Shaping a nanobody against an Enterobacter DUF3828 protein

The target is a DUF3828 domain-containing protein from the Enterobacter cloacae complex: MAPLPKYVSADTIARIGAIQEIPEQELIESDYFTYTQDYAREWIPALRVENARPFLNGEVVQVMEGAGGGRSIHLEVFLRREDDAWKIYRVRDLTNNQEHPIFNAGAIAQAKVAAESGL

The starting nanobody, numbered sequentially along its chain: QVQLVESGGGLAKPGGSLRLSCVATGTIINILFRGWYRQAPGKDRELVAEIKSNGGLNYADSVKGRFTISRDDAKNAVYLQMSDLKSEDTAVYYCNILRLFITAVVLGLLDYWGQGTRVTVSS

The predicted pose of the binder on its target:
Amino acid sequence: MAPLPKYVSADTIARIGAIQEIPEQELIESDYFTYTQDYAREWIPALRVENARPFLNGEVVQVMEGAGGGRSIHLEVFLRREDDAWKIYRVRDLTNNQEHPIFNAGAIAQAKVAAESGL
Amino acid sequence: QVQLVESGGGLAKPGGSLRLSCVATGTIINILFRGWYRQAPGKDRELVAEIKSNGGLNYADSVKGRFTISRDDAKNAVYLQMSDLKSEDTAVYYCNILRLFITAVVLGLLDYWGQGTRVTVSS
Repeated sequence: MAPLPKYVSADTIARIGAIQEIPEQELIESDYFTYTQDYAREWIPALRVENARPFLNGEVVQVMEGAGGGRSIHLEVFLRREDDAWKIYRVRDLTNNQEHPIFNAGAIAQAKVAAESGL
Repeated sequence: QVQLVESGGGLAKPGGSLRLSCVATGTIINILFRGWYRQAPGKDRELVAEIKSNGGLNYADSVKGRFTISRDDAKNAVYLQMSDLKSEDTAVYYCNILRLFITAVVLGLLDYWGQGTRVTVSS
């Protein structure tokens, strides 16, 4: 985790961390960035950058990653400049049409309420 | 491990031309952006030109119509053709490549920077 602040937005790091502090939360149940639960070395060679296009004041990059068993996951990786460096601030899973809801205040509030009920 | 080596800088007169080259010492995969930056004495480094992964080009307003960025993937090279040079183009020019990588199921970014090549434009 040491270089994570170097290439990930501080806001995103903080949002992920805040959700992970919620007991038994079900908002992030795989790796936030890769949408995978396990790691395999063959995924590194299968990573491919496909397209980039402007989005807001940054860029959105389409990325294909290998996921084992001949499967691929297509991601949208959102980049913006922070302190004169490019940072990843959001990742969406296009293959399964899903997104970890780190920007969804309602979902986060509901998870906190559920955790308080289990106290 | 992989290094970027710039060349082609030097002294030019106003209105003149220079061609900068940047060659990587090895293959860099999954490149998001290729670009040239410059830093004049006492100023912050600024983007001059970049090539995006889809081939789209972006130029600073101050160099549009005068500078052209290009690449040669077979040579692992990025170029900057500078024409109609002006004194305000005097700076150290740096090549930059940004790539995407994955480690332990985490996506990340890695910058490569060259050592810089000096361009001086003076009458």

Nothing here was measured: all structures and effects on binding are a model's predictions.

Trial 1. With S53D in CDR2, the nanobody is expected to be a weaker binder. Its Ser53 hydrogen-bonds to the backbone of target Ala52, whereas the variant cannot be placed reliably on the target. A charged carboxylate may be a poor replacement for a hydroxyl against this strand. The starting sequence remains the working design.

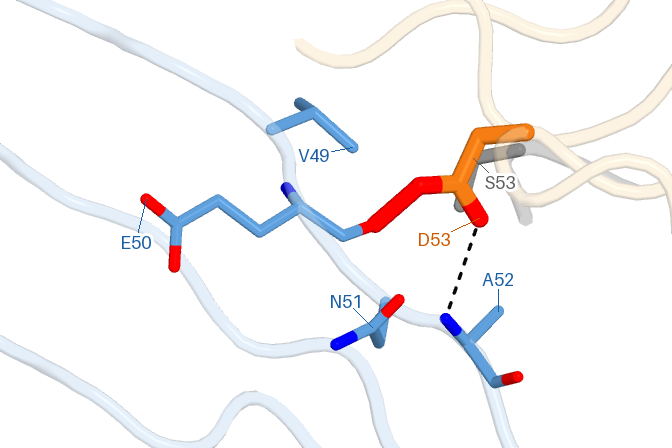
S53D beside target Val49 to Ala52, with the old side chain gray, the new one orange and target residues blue. The close-ups each come from a single predicted structure, whose polar contacts are dashed; the description keeps to bonds found in a majority of the models.

Trial 2. K52R in CDR2 raises predicted affinity and is carried forward. Lys52 forms a salt bridge with target Glu59; arginine instead lies against Glu59 and Trp86, perhaps helped by its broad, flat guanidinium group. Nearby, binder Ser53 and Asn54 give up their hydrogen bonds to target Ala52, and Ser53 bonds to Glu59, so the benefit may come from the whole local rearrangement.

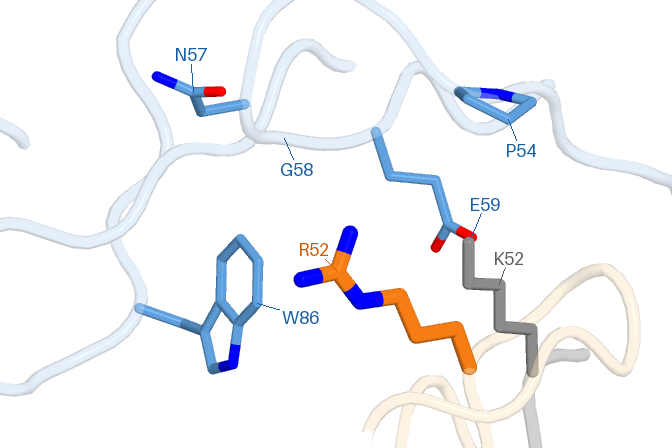
K52R with target Pro54, Glu59 and Trp86.

Trial 3. A104L in CDR3 leaves predicted affinity about the same. Alanine only grazes target Tyr39, while the longer leucine reaches Ala40 and Arg41. This added contact brings no evident benefit, and the working design keeps Ala104.

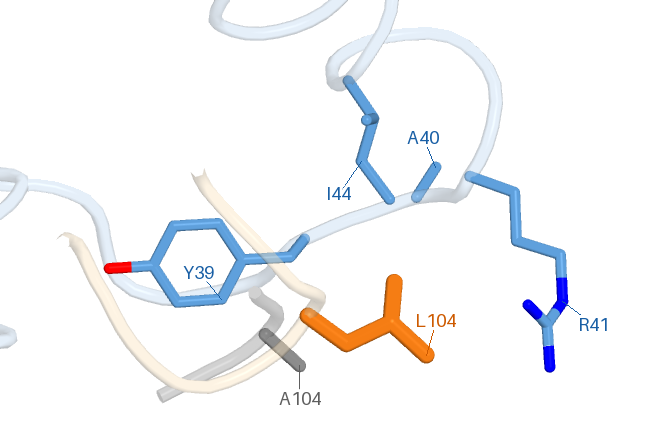
A104L near target Tyr39, Ala40, Arg41 and Ile44.

Trial 4. F33W/S53I/A104P/V105A is expected to be a stronger binder and becomes the working design. In CDR1, Trp33 meets target Glu59, Leu79 and Trp86, as phenylalanine did. Ile53 trades serine's hydrogen bonds to Glu59 for packing along target Val49, Asn51 and Ala52. In CDR3, where both old residues made only glancing contact, Pro104 rests on target Arg41 and Ala105 forms a backbone-to-backbone hydrogen bond with target Ala2. Binder Ile102 also gains target Met1, and Leu107 gains target Phe33 and Ile88. More nonpolar packing and a stiffer loop could both help, but no substitution can be credited alone.

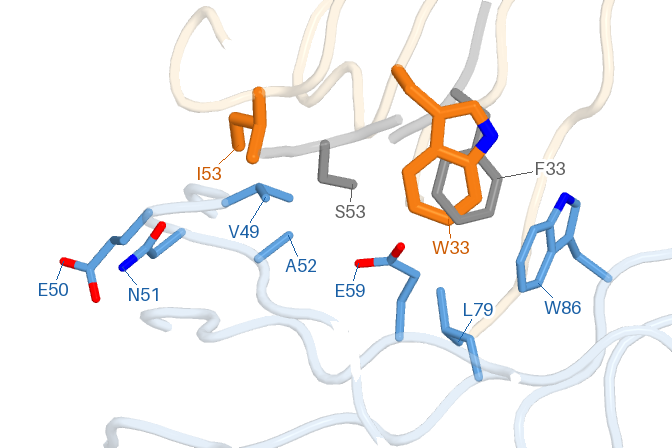
F33W and S53I with target Val49 to Ala52, Glu59, Leu79 and Trp86.

Trial 5. Predicted affinity is lower with L109P in CDR3, so leucine stays. Proline keeps leucine's partners, target Leu79, Trp86, Lys87 and Ile88, and adds Tyr7. Elsewhere some contacts form, but binder Trp33 loses target Leu79, Ile53 loses Ala52 and Leu100 loses Val63. Proline may fill this largely hydrophobic patch less well, or bend the loop unfavorably.

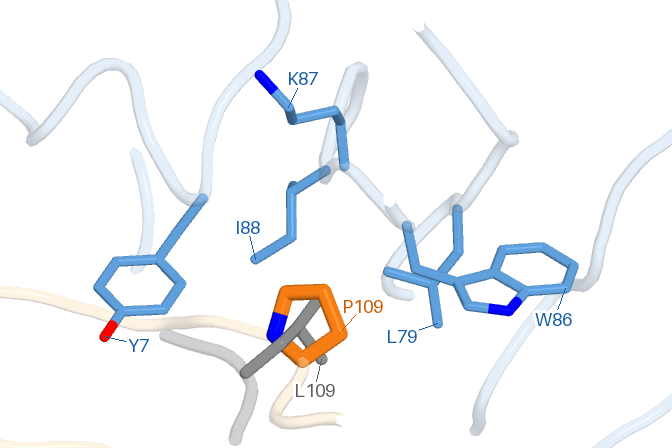
L109P among target Tyr7, Leu79, Trp86, Lys87 and Ile88.

Trial 6. R52D/V106M makes the nanobody less likely to bind, by the model, and is dropped. Arg52 at this stage only brushes target Pro54 and Glu59, and aspartate finds no lasting partner. In CDR3, Met106 touches target Pro3 and Tyr7 where valine touched Leu4 and Tyr7, and the loop lets go of target Met1, Ala2 and Arg41. Either an acid near Glu59 or a longer side chain beside the target's N-terminus could be responsible.

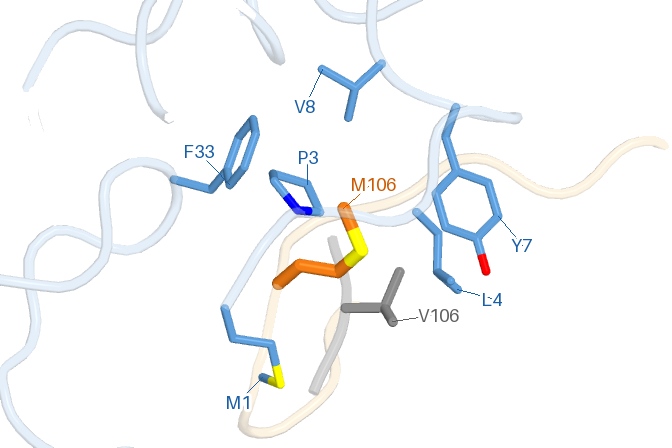
V106M beside target Met1, Pro3, Leu4 and Tyr7.

Trial 7. N30D/I102M/L107Y/G108F is far less likely to bind, by the model. In the working design, which stands, CDR1's Asn30 hydrogen-bonds to the backbone of target Leu47 and Val49. Ile102 lies against target Met1, Tyr39, Ile44 and Leu47, Leu107 meets target Phe33 and Ile88, and Gly108 skims Tyr7 and Ile88. The variant yields no trustworthy complex, so the loss of an amide donor and crowding by new rings are only possible explanations.

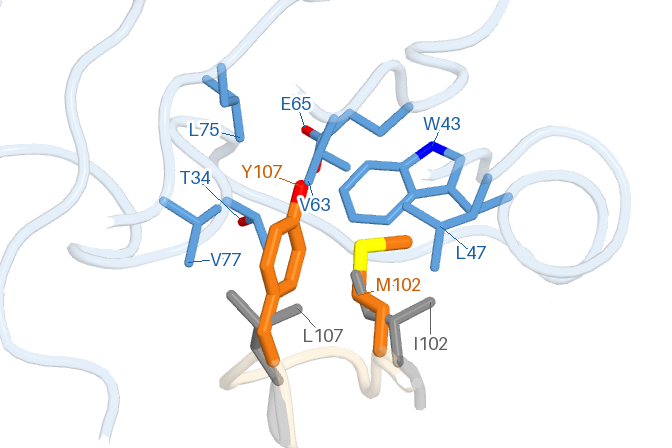
L107Y and I102M with target Thr34, Trp43, Leu47, Val63 and Val77.

Trial 8. W33Q/I53L/L98N/V106L is expected to be a weaker binder and is set aside. Of the earlier target partners, Gln33 keeps only Trp86 and Leu53 only Ala52. In CDR3, Asn98 still meets Trp86, though with a polar side chain, while Leu106 loses Leu4 and hardly reaches Tyr7. The nanobody shifts, bringing target Arg81 into a salt bridge with binder Glu50 but also close to the like-charged binder Arg52. Thinner hydrophobic packing is a plausible cause.

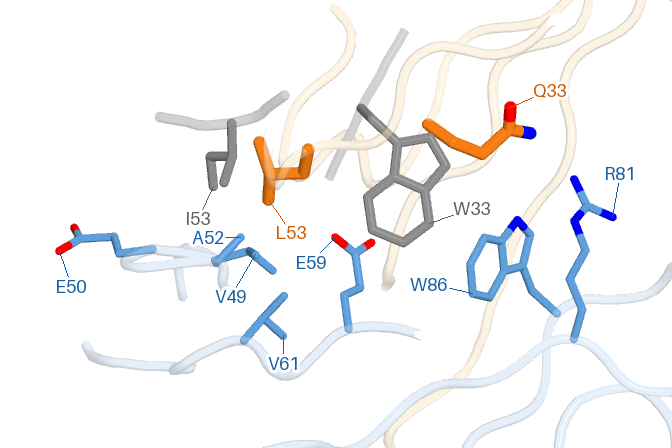
I53L and W33Q with target Val49, Ala52, Glu59, Arg81 and Trp86.

Trial 9. For L32W/P104L/L107T/L109V, predicted affinity is far lower, and the working design is unchanged. All the replaced residues make contact: Leu32 in CDR1 with target Val49 and Val61, Pro104 with Arg41, and Leu107 and Leu109 with the patch around Ile88. No dependable binding arrangement emerges for the variant. Tryptophan may be too large for its site and threonine and valine too short for theirs, but the effects cannot be separated.

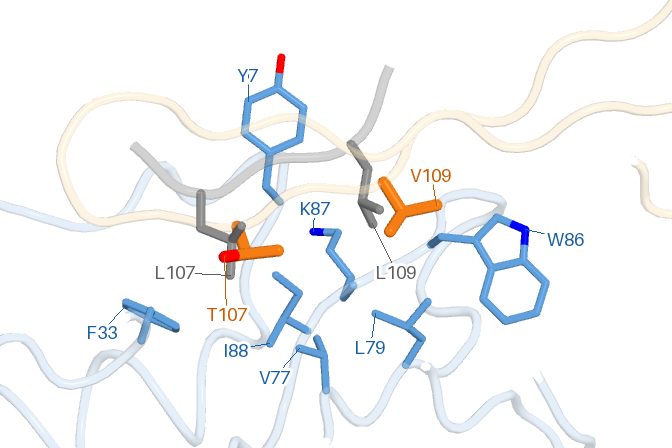
L109V and L107T with target Phe33, Leu79, Trp86 and Ile88.

Trial 10. I29T/A105E gives higher predicted affinity, and both substitutions enter the working design. Position 29 in CDR1 has no persistent target contact before or after. Glu105 keeps alanine's backbone hydrogen bond to target Ala2, and binder Trp33 loses touch with target Leu79. These contacts do not explain the improvement.

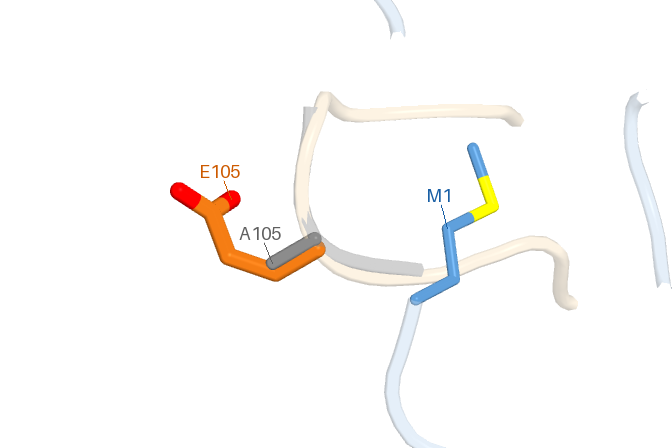
A105E beside target Met1.

Trial 11. With P104Y/G108N, the nanobody is expected to be a much weaker binder, and neither substitution is kept. Tyr104 leaves proline's partner, target Arg41, to pack and hydrogen-bond with Tyr39, while Asn108, like glycine, makes only marginal contact. Binder Phe101 loses target Tyr7, Ile102 loses Met1, and Glu105 gives up its bond to Ala2 and approaches the like-charged target Asp31. This suggests that CDR3 has been drawn away from the target's N-terminal segment.

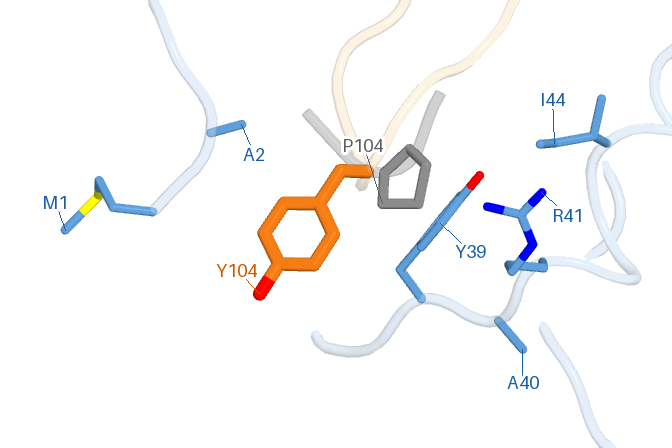
P104Y with target Met1, Ala2, Tyr39 and Arg41.

Trial 12. Predicted affinity is much lower for W33F/R52Y/T103V/P104L, which is discarded. Binder Phe33 retains target Glu59 and Trp86. Arg52 in the working design now has a salt bridge to Glu59 and a hydrogen bond to the Ala52 backbone; tyrosine packs broadly there and hydrogen-bonds to Glu59, but carries no charge. Val103 loses threonine's faint contacts, Leu104 loses Arg41, and CDR3 again releases target Met1 and Ala2. Leucine at 104 matched alanine in trial 3, so any cost there may reflect losing proline.

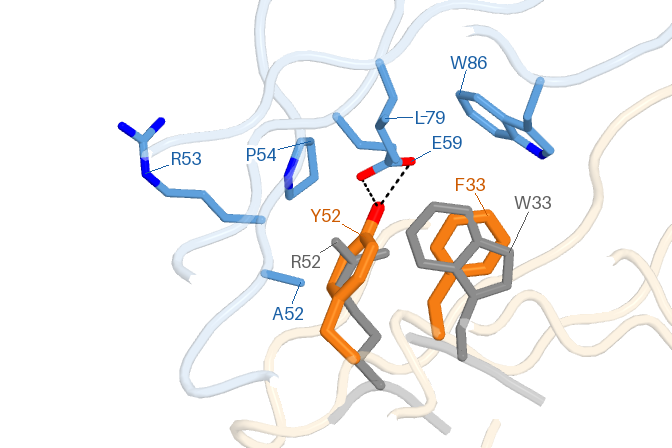
R52Y and W33F with target Ala52, Arg53, Pro54, Glu59 and Trp86.

Trial 13. F101M in CDR3 makes binding far less likely, by the model, so Phe101 stays. Its ring rests against target Tyr7, whereas methionine turns to Leu47. Binder Leu100 loses target Val63, and Ile102 loses Met1 and Tyr39. Because the substitution stands alone, the loss traces to this position, where the aromatic pairing probably also holds neighboring residues in place.

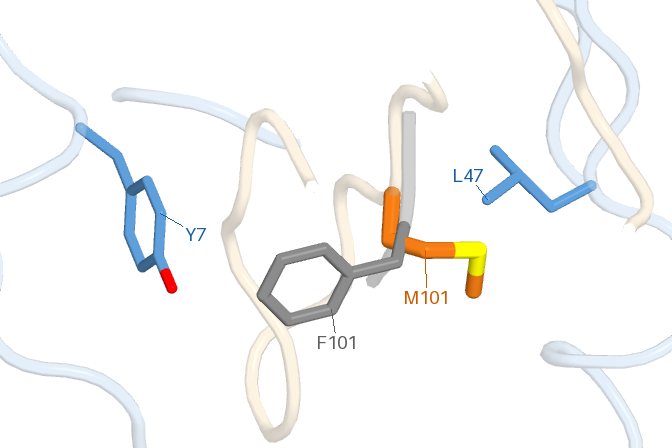
F101M with target Tyr7 and Leu47.

Trial 14. W33F/R52K/I53G/G108R is expected to be a far weaker binder and is not adopted. Binder Phe33 keeps tryptophan's partners, but Lys52 lies on target Trp86 without arginine's bonds to Glu59 and Ala52. Gly53 gives up the packing along target Val49 to Ala52. As the nanobody shifts, Arg108 contacts target Tyr7 and Phe101 loses it. Uncovering the strand and displacing Phe101 may both contribute.

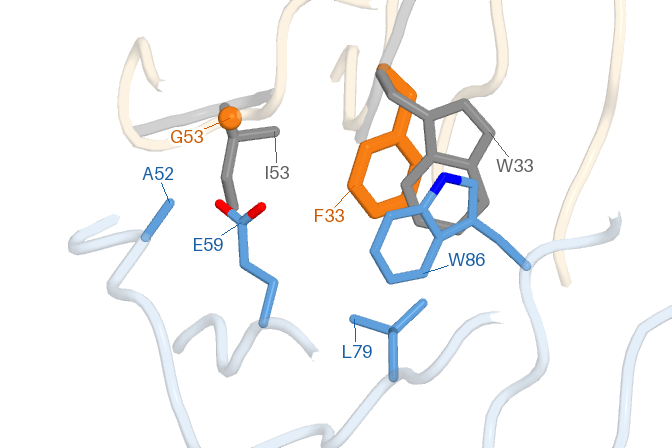
I53G and W33F with target Ala52, Glu59, Leu79 and Trp86, the old binder overlaid on the new pose.

Trial 15. L109G sharply lowers predicted affinity, and the working design keeps leucine. Leu109 sits against target Leu79, Trp86 and Lys87, while glycine scarcely reaches Tyr7 and Trp86. Binder Leu100 also loses target Val63, and Ile102 loses Met1 and Tyr39. Together with the proline result, this suggests that a sizeable nonpolar side chain here anchors CDR3.

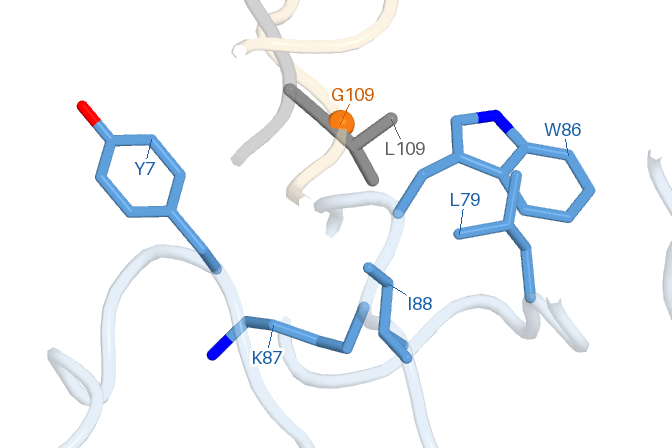
L109G among target Tyr7, Leu79, Trp86, Lys87 and Ile88.

The best design overall comes from trial 10. It carries I29T/F33W/K52R/S53I/A104P/V105E and has a confidently modelled interface, with far higher predicted affinity than the start.

Its sequence is: QVQLVESGGGLAKPGGSLRLSCVATGTITNILWRGWYRQAPGKDRELVAEIRINGGLNYADSVKGRFTISRDDAKNAVYLQMSDLKSEDTAVYYCNILRLFITPEVLGLLDYWGQGTRVTVSS

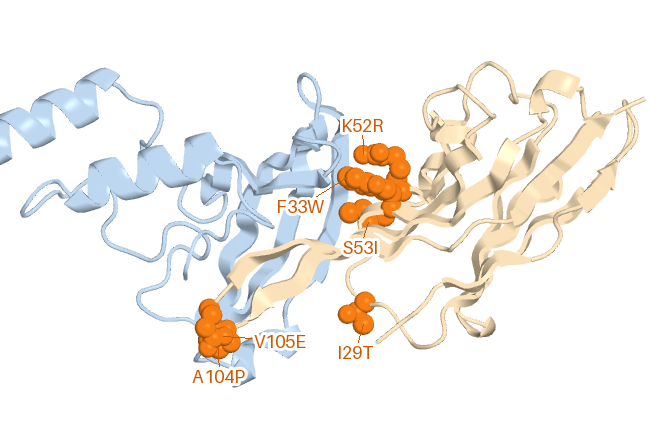
The final complex, with the target pale blue, the binder pale orange and side chains that differ from the start as orange spheres.

Against this target, the predictions favor a largely hydrophobic CDR3. The clearest preferences are an aromatic ring at binder position 101, against target Tyr7, and leucine at 109, against target Leu79 and Trp86. Binder Leu32, Leu98, Leu100, Ile102, Val106 and Leu107 extend the nonpolar surface, and Asn30 bonds to the target backbone, though none is tested alone.

In CDR2, the predictions prefer arginine to lysine at 52, near target Glu59. Binder Trp33 on target Trp86, Ile53 along the strand around Asn51, and Pro104 on Arg41 are supported as a group. At binder position 105, either alanine or glutamate allows the backbone bond to target Ala2.

The predictions argue against aspartate at binder position 53, removing the ring at 101, shortening Leu109, and combinations that detach CDR3 from the target's N-terminus. New contacts alone are a poor guide, since several variants gain them while predicted affinity falls.